A helical minibinder on the SWIRM domain of transcriptional adapter 2

The surface covered by this binder lay on the SWIRM domain of Candida albicans transcriptional adapter 2. It ran from an acidic edge with an exposed leucine, through a centre where a lysine, a methionine and a tryptophan met, to an arginine, a valine and an adjoining loop. All structures and binding outcomes described here were computed predictions, and none was measured in an experiment.

Target sequence: SKSTTARAPLDISHAADFELLSAEEKQLCATLRILPKPYLAIKNQLMREAVKNNGVLKKKDARQALKIDVNKASKIYEFFVHMGWCSQG

Starting binder, 69 residues: MSAKEKLIRILIALGRMLRDQLGIVERKAEAKGLSPKEIMKEVKKVYKDVLKEAEEALKNFLKEVKKEQ

The binder's first helix supplied most of the interface. Its early turns lay against target V51 and N54, its middle against K43, M47 and W85, and its later turns against E19 and L20. The second helix reached target R48. Each variant was made from the best design up to that point, called the parent.

The D20E variant was predicted to bind better than the starting design. Midway along the first helix, the aspartate had formed a salt bridge with target K43 and rested against M47, despite the like charge of target E25 nearby. Glutamate preserved this arrangement and also reached target W85, touching it and forming a hydrogen bond. The extra methylene probably let the carboxylate serve both partners, and this variant became the parent.

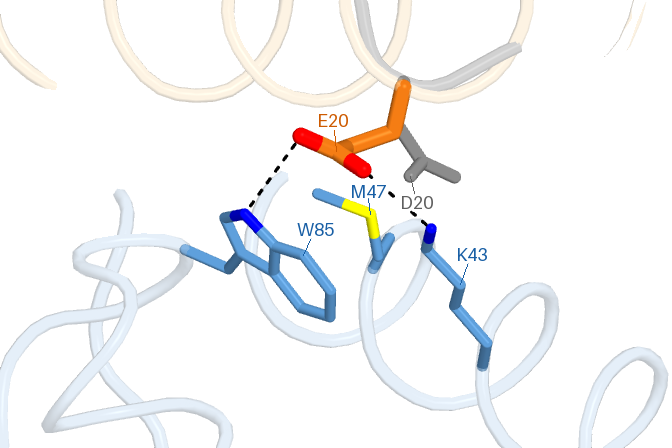
D20E beside target K43, M47 and W85, with the old side chain in gray, the new one in orange and target residues in blue. Each close-up shows one of several predicted models, with close polar atoms joined by dashes; the description keeps to bonds found in a majority of the models.

A variant combining R9G, E20H and E53V was predicted to bind worse and was set aside. Glycine gave up most of the arginine's contact with target N54. Histidine hydrogen-bonded to target K43 and N44 but lost the salt bridge and the reach to W85, while valine, on the second helix, exchanged an ion pair with target R48 for contact with V51. The loss of charge pairing was a plausible cause, though no single substitution could be blamed.

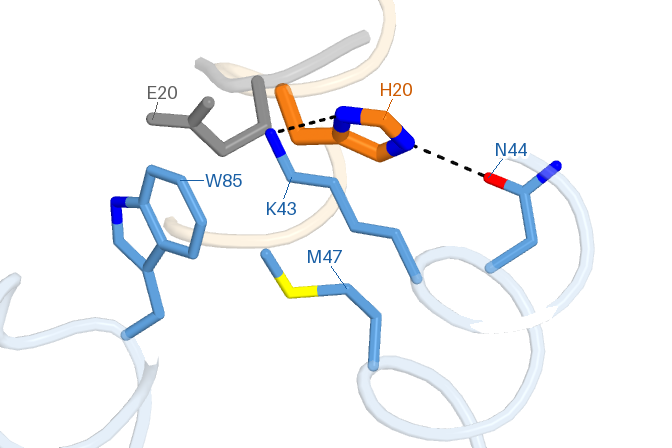
E20H with target K43, N44, M47 and W85.

With E53W, predicted binding stayed about the same, and the parent was retained. Tryptophan lay against target N44 and R48. The salt bridges from binder E53 and D49 to that arginine disappeared, but binder E56 formed one instead, which may have helped offset the loss.

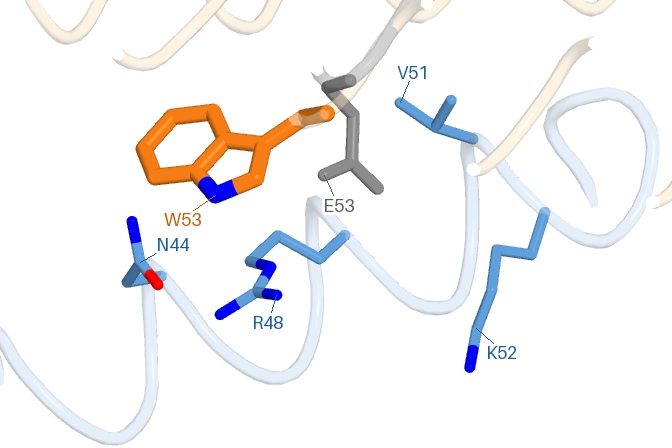
E53W among target N44, R48, V51 and K52.

The K28V variant was predicted to bind far worse and was dropped. Late in the first helix, the lysine had leaned on target L20. With valine the binder could not be placed reliably, so there were no new contacts to interpret. A short, branched side chain might reach the leucine poorly or destabilize the helix, but both explanations were conjecture.

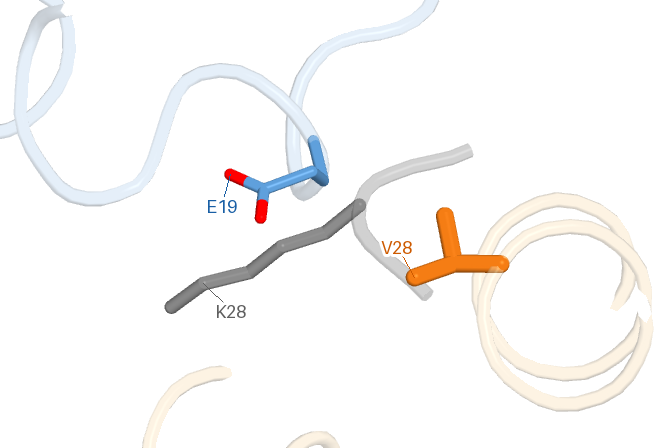
K28V near target E19, with the parent binder superimposed on the variant's pose.

R16K left predicted binding essentially unchanged and was not adopted. Like arginine, lysine at this first-helix position donated a hydrogen bond to the backbone of target G84 and lay against G84 and W85. The loop apparently had no special need for a guanidinium group.

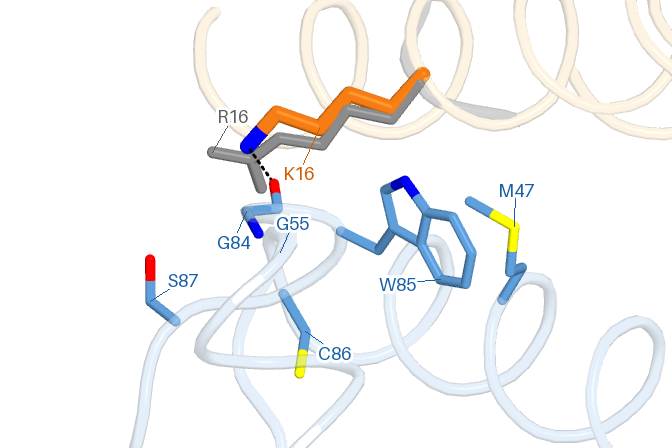
R16K with target M47, G55 and the stretch from G84 to S87.

The substitution L14F was predicted to make binding far worse, and it was discarded. Both leucine and phenylalanine touched target V51 from the first helix, and binder M17 gained a contact with that valine, so the contacts did not explain the decline. The rigid ring may have been difficult to accommodate between binder and target.

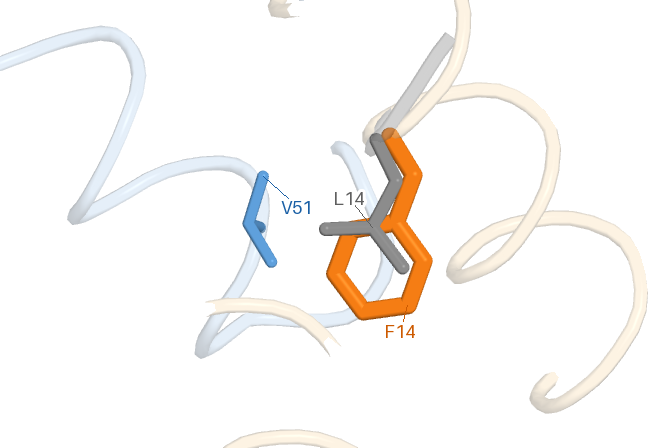
L14F next to target V51.

A variant carrying R9G, K32R and D49E was predicted to bind slightly better. Glycine again only grazed target N54 and G55. Binder K32 had scarcely reached target E19 in the parent, whereas arginine formed salt bridges with both D17 and E19 on that acidic edge. On the second helix, position 49 traded a salt bridge with target R48 for a hydrogen bond to N44, and elsewhere binder M17 gained contact with target M47. The small benefit could not be assigned to any one substitution, and all three passed into the new parent.

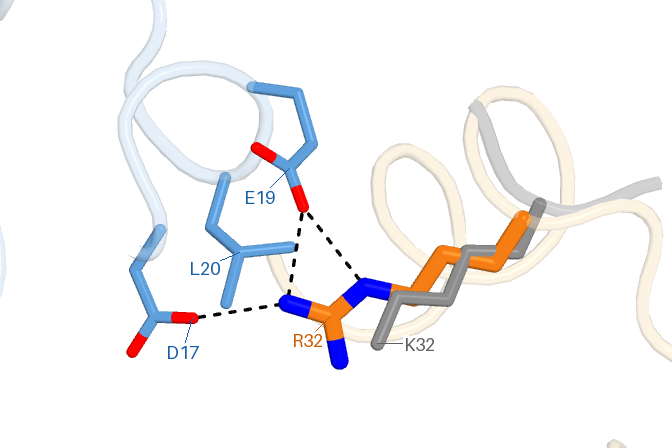
K32R with target D17, E19 and L20.

The combination of M17I, R32K and E53D was predicted to bind about as well as the parent, which stayed in place. Isoleucine kept the methionine's contacts with target M47 and R48 and added V51. Lysine paired with target E19 but not D17, and aspartate held the salt bridge to target R48 while losing close packing against R48 and V51. Small gains and losses may have cancelled.

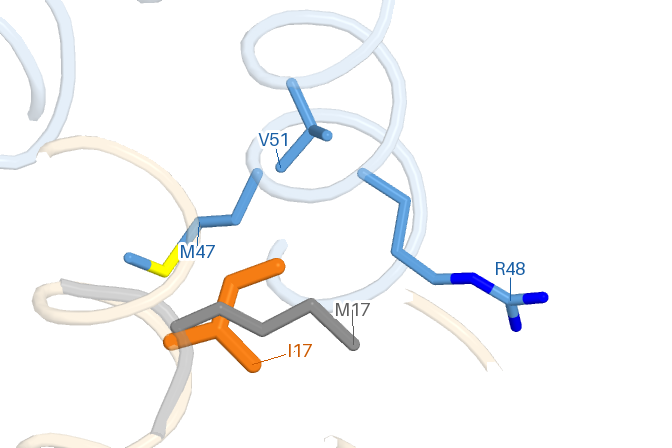
M17I against target M47, R48 and V51.

When A13V, R16M and A31N were introduced along the first helix, predicted binding worsened, and none was kept. Valine extended the contact at target V51 to A50 and G55, and asparagine touched target E19 as alanine had. Methionine remained against target W85 but could not donate a hydrogen bond to the G84 backbone, and binder E20 lost its hydrogen bond to target W85. These polar losses offered a reasonable explanation, although crowding by the valine could not be excluded.

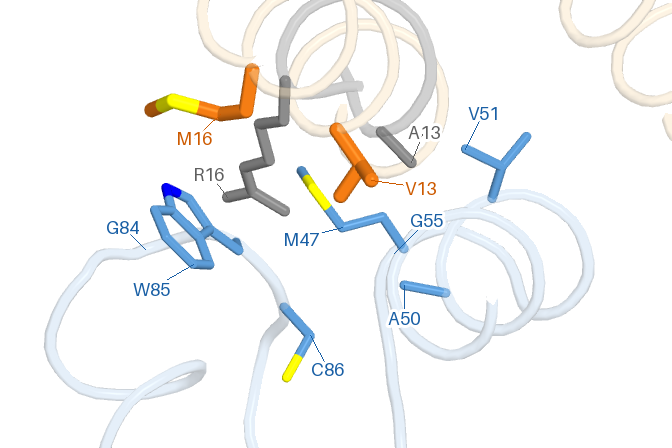
R16M and A13V with target residues including A50, V51, G55, G84 and W85.

The charge reversal R32E made no appreciable difference to predicted binding, and arginine was retained. Glutamate lost the salt bridges to target D17 and E19 and found no stable partner. Such peripheral ion pairs probably contributed little, since water competes well for exposed charges. The result also cautioned against crediting K32R for the earlier gain.

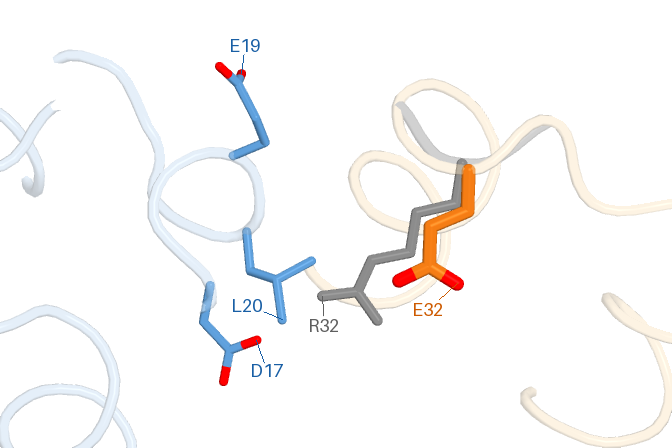
R32E near target D17, E19 and L20.

The reversion E20D was predicted to bind slightly worse, so glutamate stayed. Aspartate still paired with target K43 and touched M47, but it no longer reached W85. This agreed with the first variant and again suggested that the length of the acidic side chain mattered.

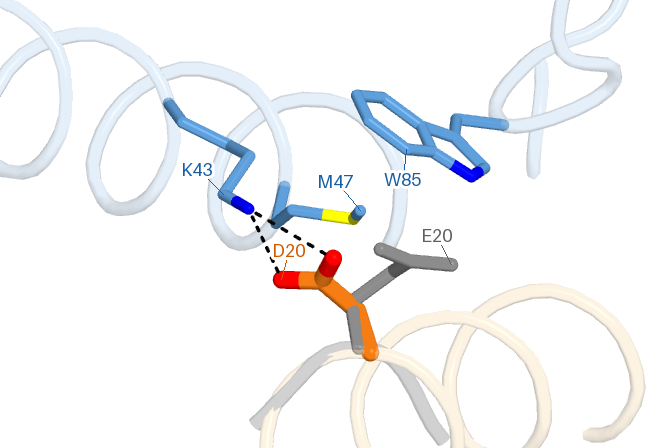
E20D with target K43, M47 and W85.

With R27A, the binder was predicted to bind much as before, and the parent was kept. From the later part of the first helix, arginine had lain across target L20, L21 and S22, hydrogen-bonded to the L20 backbone and paired with E25. Alanine retained only a contact with L20. The arginine had also sat near the positive charge of target K43, so relief from that repulsion, and from the cost of ordering a long side chain, may have balanced the losses.

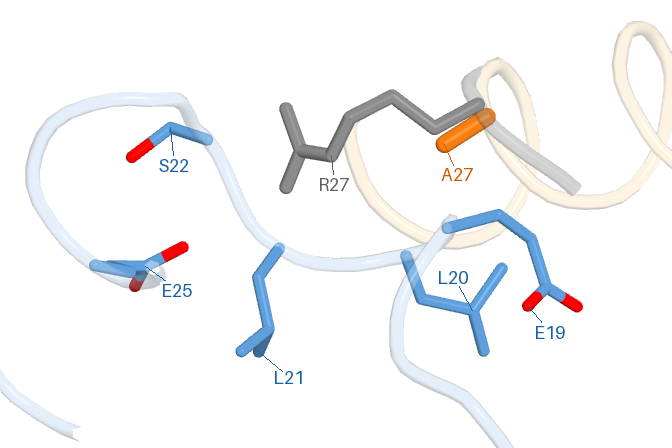
R27A with target E19, L20, L21, S22 and E25.

E20M gave a variant predicted to bind far worse, and it was not carried forward. Methionine touched the same target residues as glutamate, K43, M47 and W85, but without the salt bridge or the hydrogen bond. New hydrogen bonds from binder R16 to target S87 and from binder Q21 to target N44 did not compensate, nor did relief from the like charge of target E25. Filling the space seemed insufficient, and the carboxylate appeared to be what this site favored.

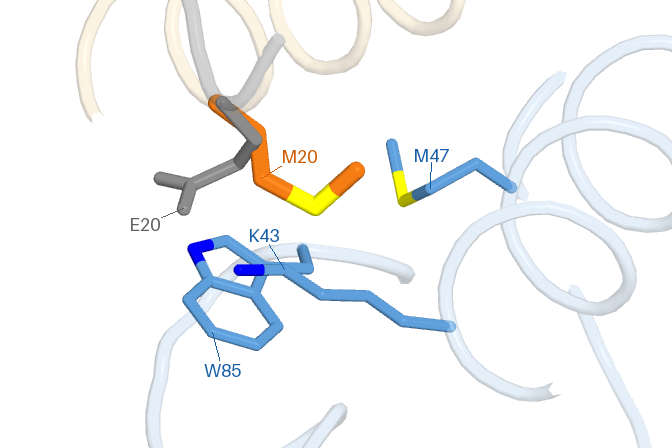
E20M with target K43, M47 and W85.

The R16N variant was predicted to bind slightly better and became the parent. Arginine had hydrogen-bonded to the backbone of target G84 alone, whereas asparagine engaged the backbones of both G84 and W85 and still rested against the tryptophan. Binder A13 also gained contact with target A50. An amide can both donate and accept hydrogen bonds, which may have suited this loop better than the longer, charged arginine or lysine.

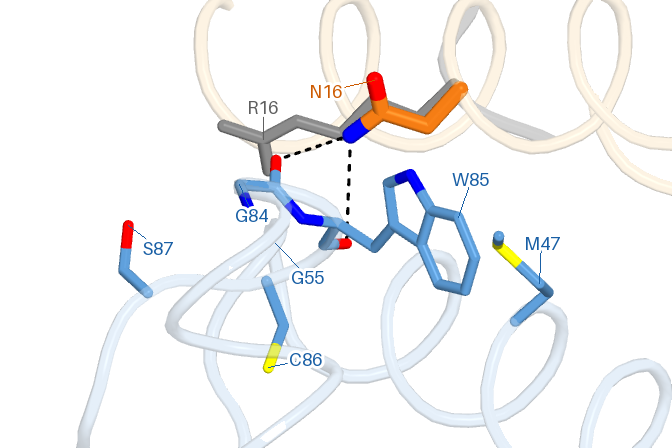
R16N with target M47, G55 and the stretch from G84 to S87.

E53V on its own left predicted binding about level and was not adopted. Valine gave up the salt bridge to target R48 but stayed against that residue and also touched V51, while binder E49 gained a hydrogen bond to target N44. As with tryptophan here, the ion pair seemed dispensable. Since R9G had also been tolerated, E20H became the likeliest cause of the second variant's decline, though the parents differed.

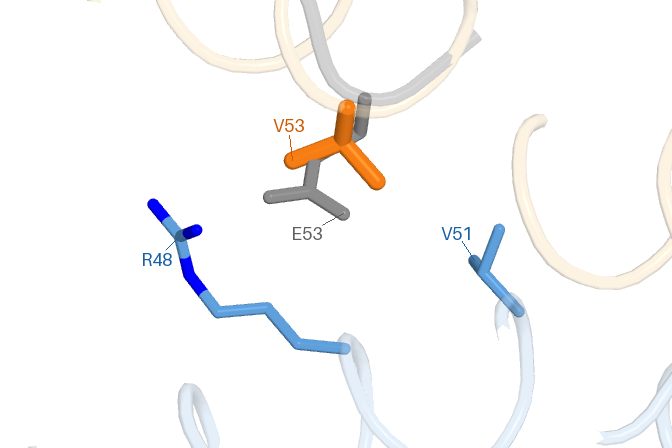
E53V beside target R48 and V51.

The best design overall was the R16N variant, which carried R9G, R16N, D20E, K32R and D49E. It was predicted to bind far better than the starting design, and its interface was modelled with confidence.

Final binder: MSAKEKLIGILIALGNMLREQLGIVERKAEARGLSPKEIMKEVKKVYKEVLKEAEEALKNFLKEVKKEQ

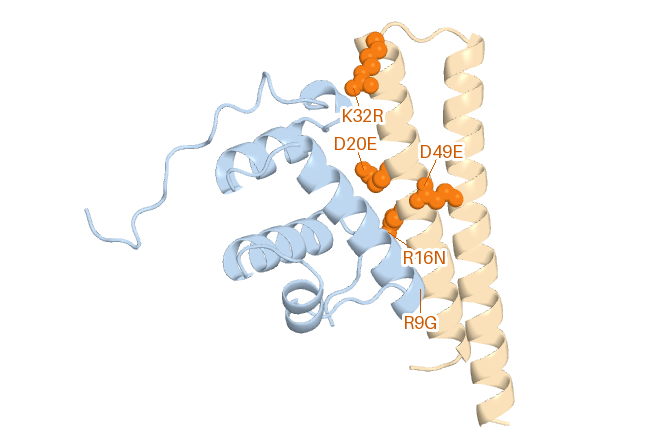
The whole final complex, with the target in pale blue, the binder in pale orange and the side chains that differ from the start as orange spheres.

Against this target, the predictions most clearly favored an acid at binder position 20, preferably glutamate, which could pair with target K43 while reaching M47 and W85. At binder position 16 they favored a side chain able to hydrogen-bond to the target backbone around G84, with asparagine slightly ahead. They also favored keeping binder L14 against target V51 and binder K28 against target L20, although only one alternative was tried for each. Binder positions 27, 32 and 53 tolerated the loss of their salt bridges. The changes to avoid were a nonpolar replacement for the acid at 20, a bulky ring at 14 and a short, branched residue at 28, and, less certainly, the loss of hydrogen bonding at 16.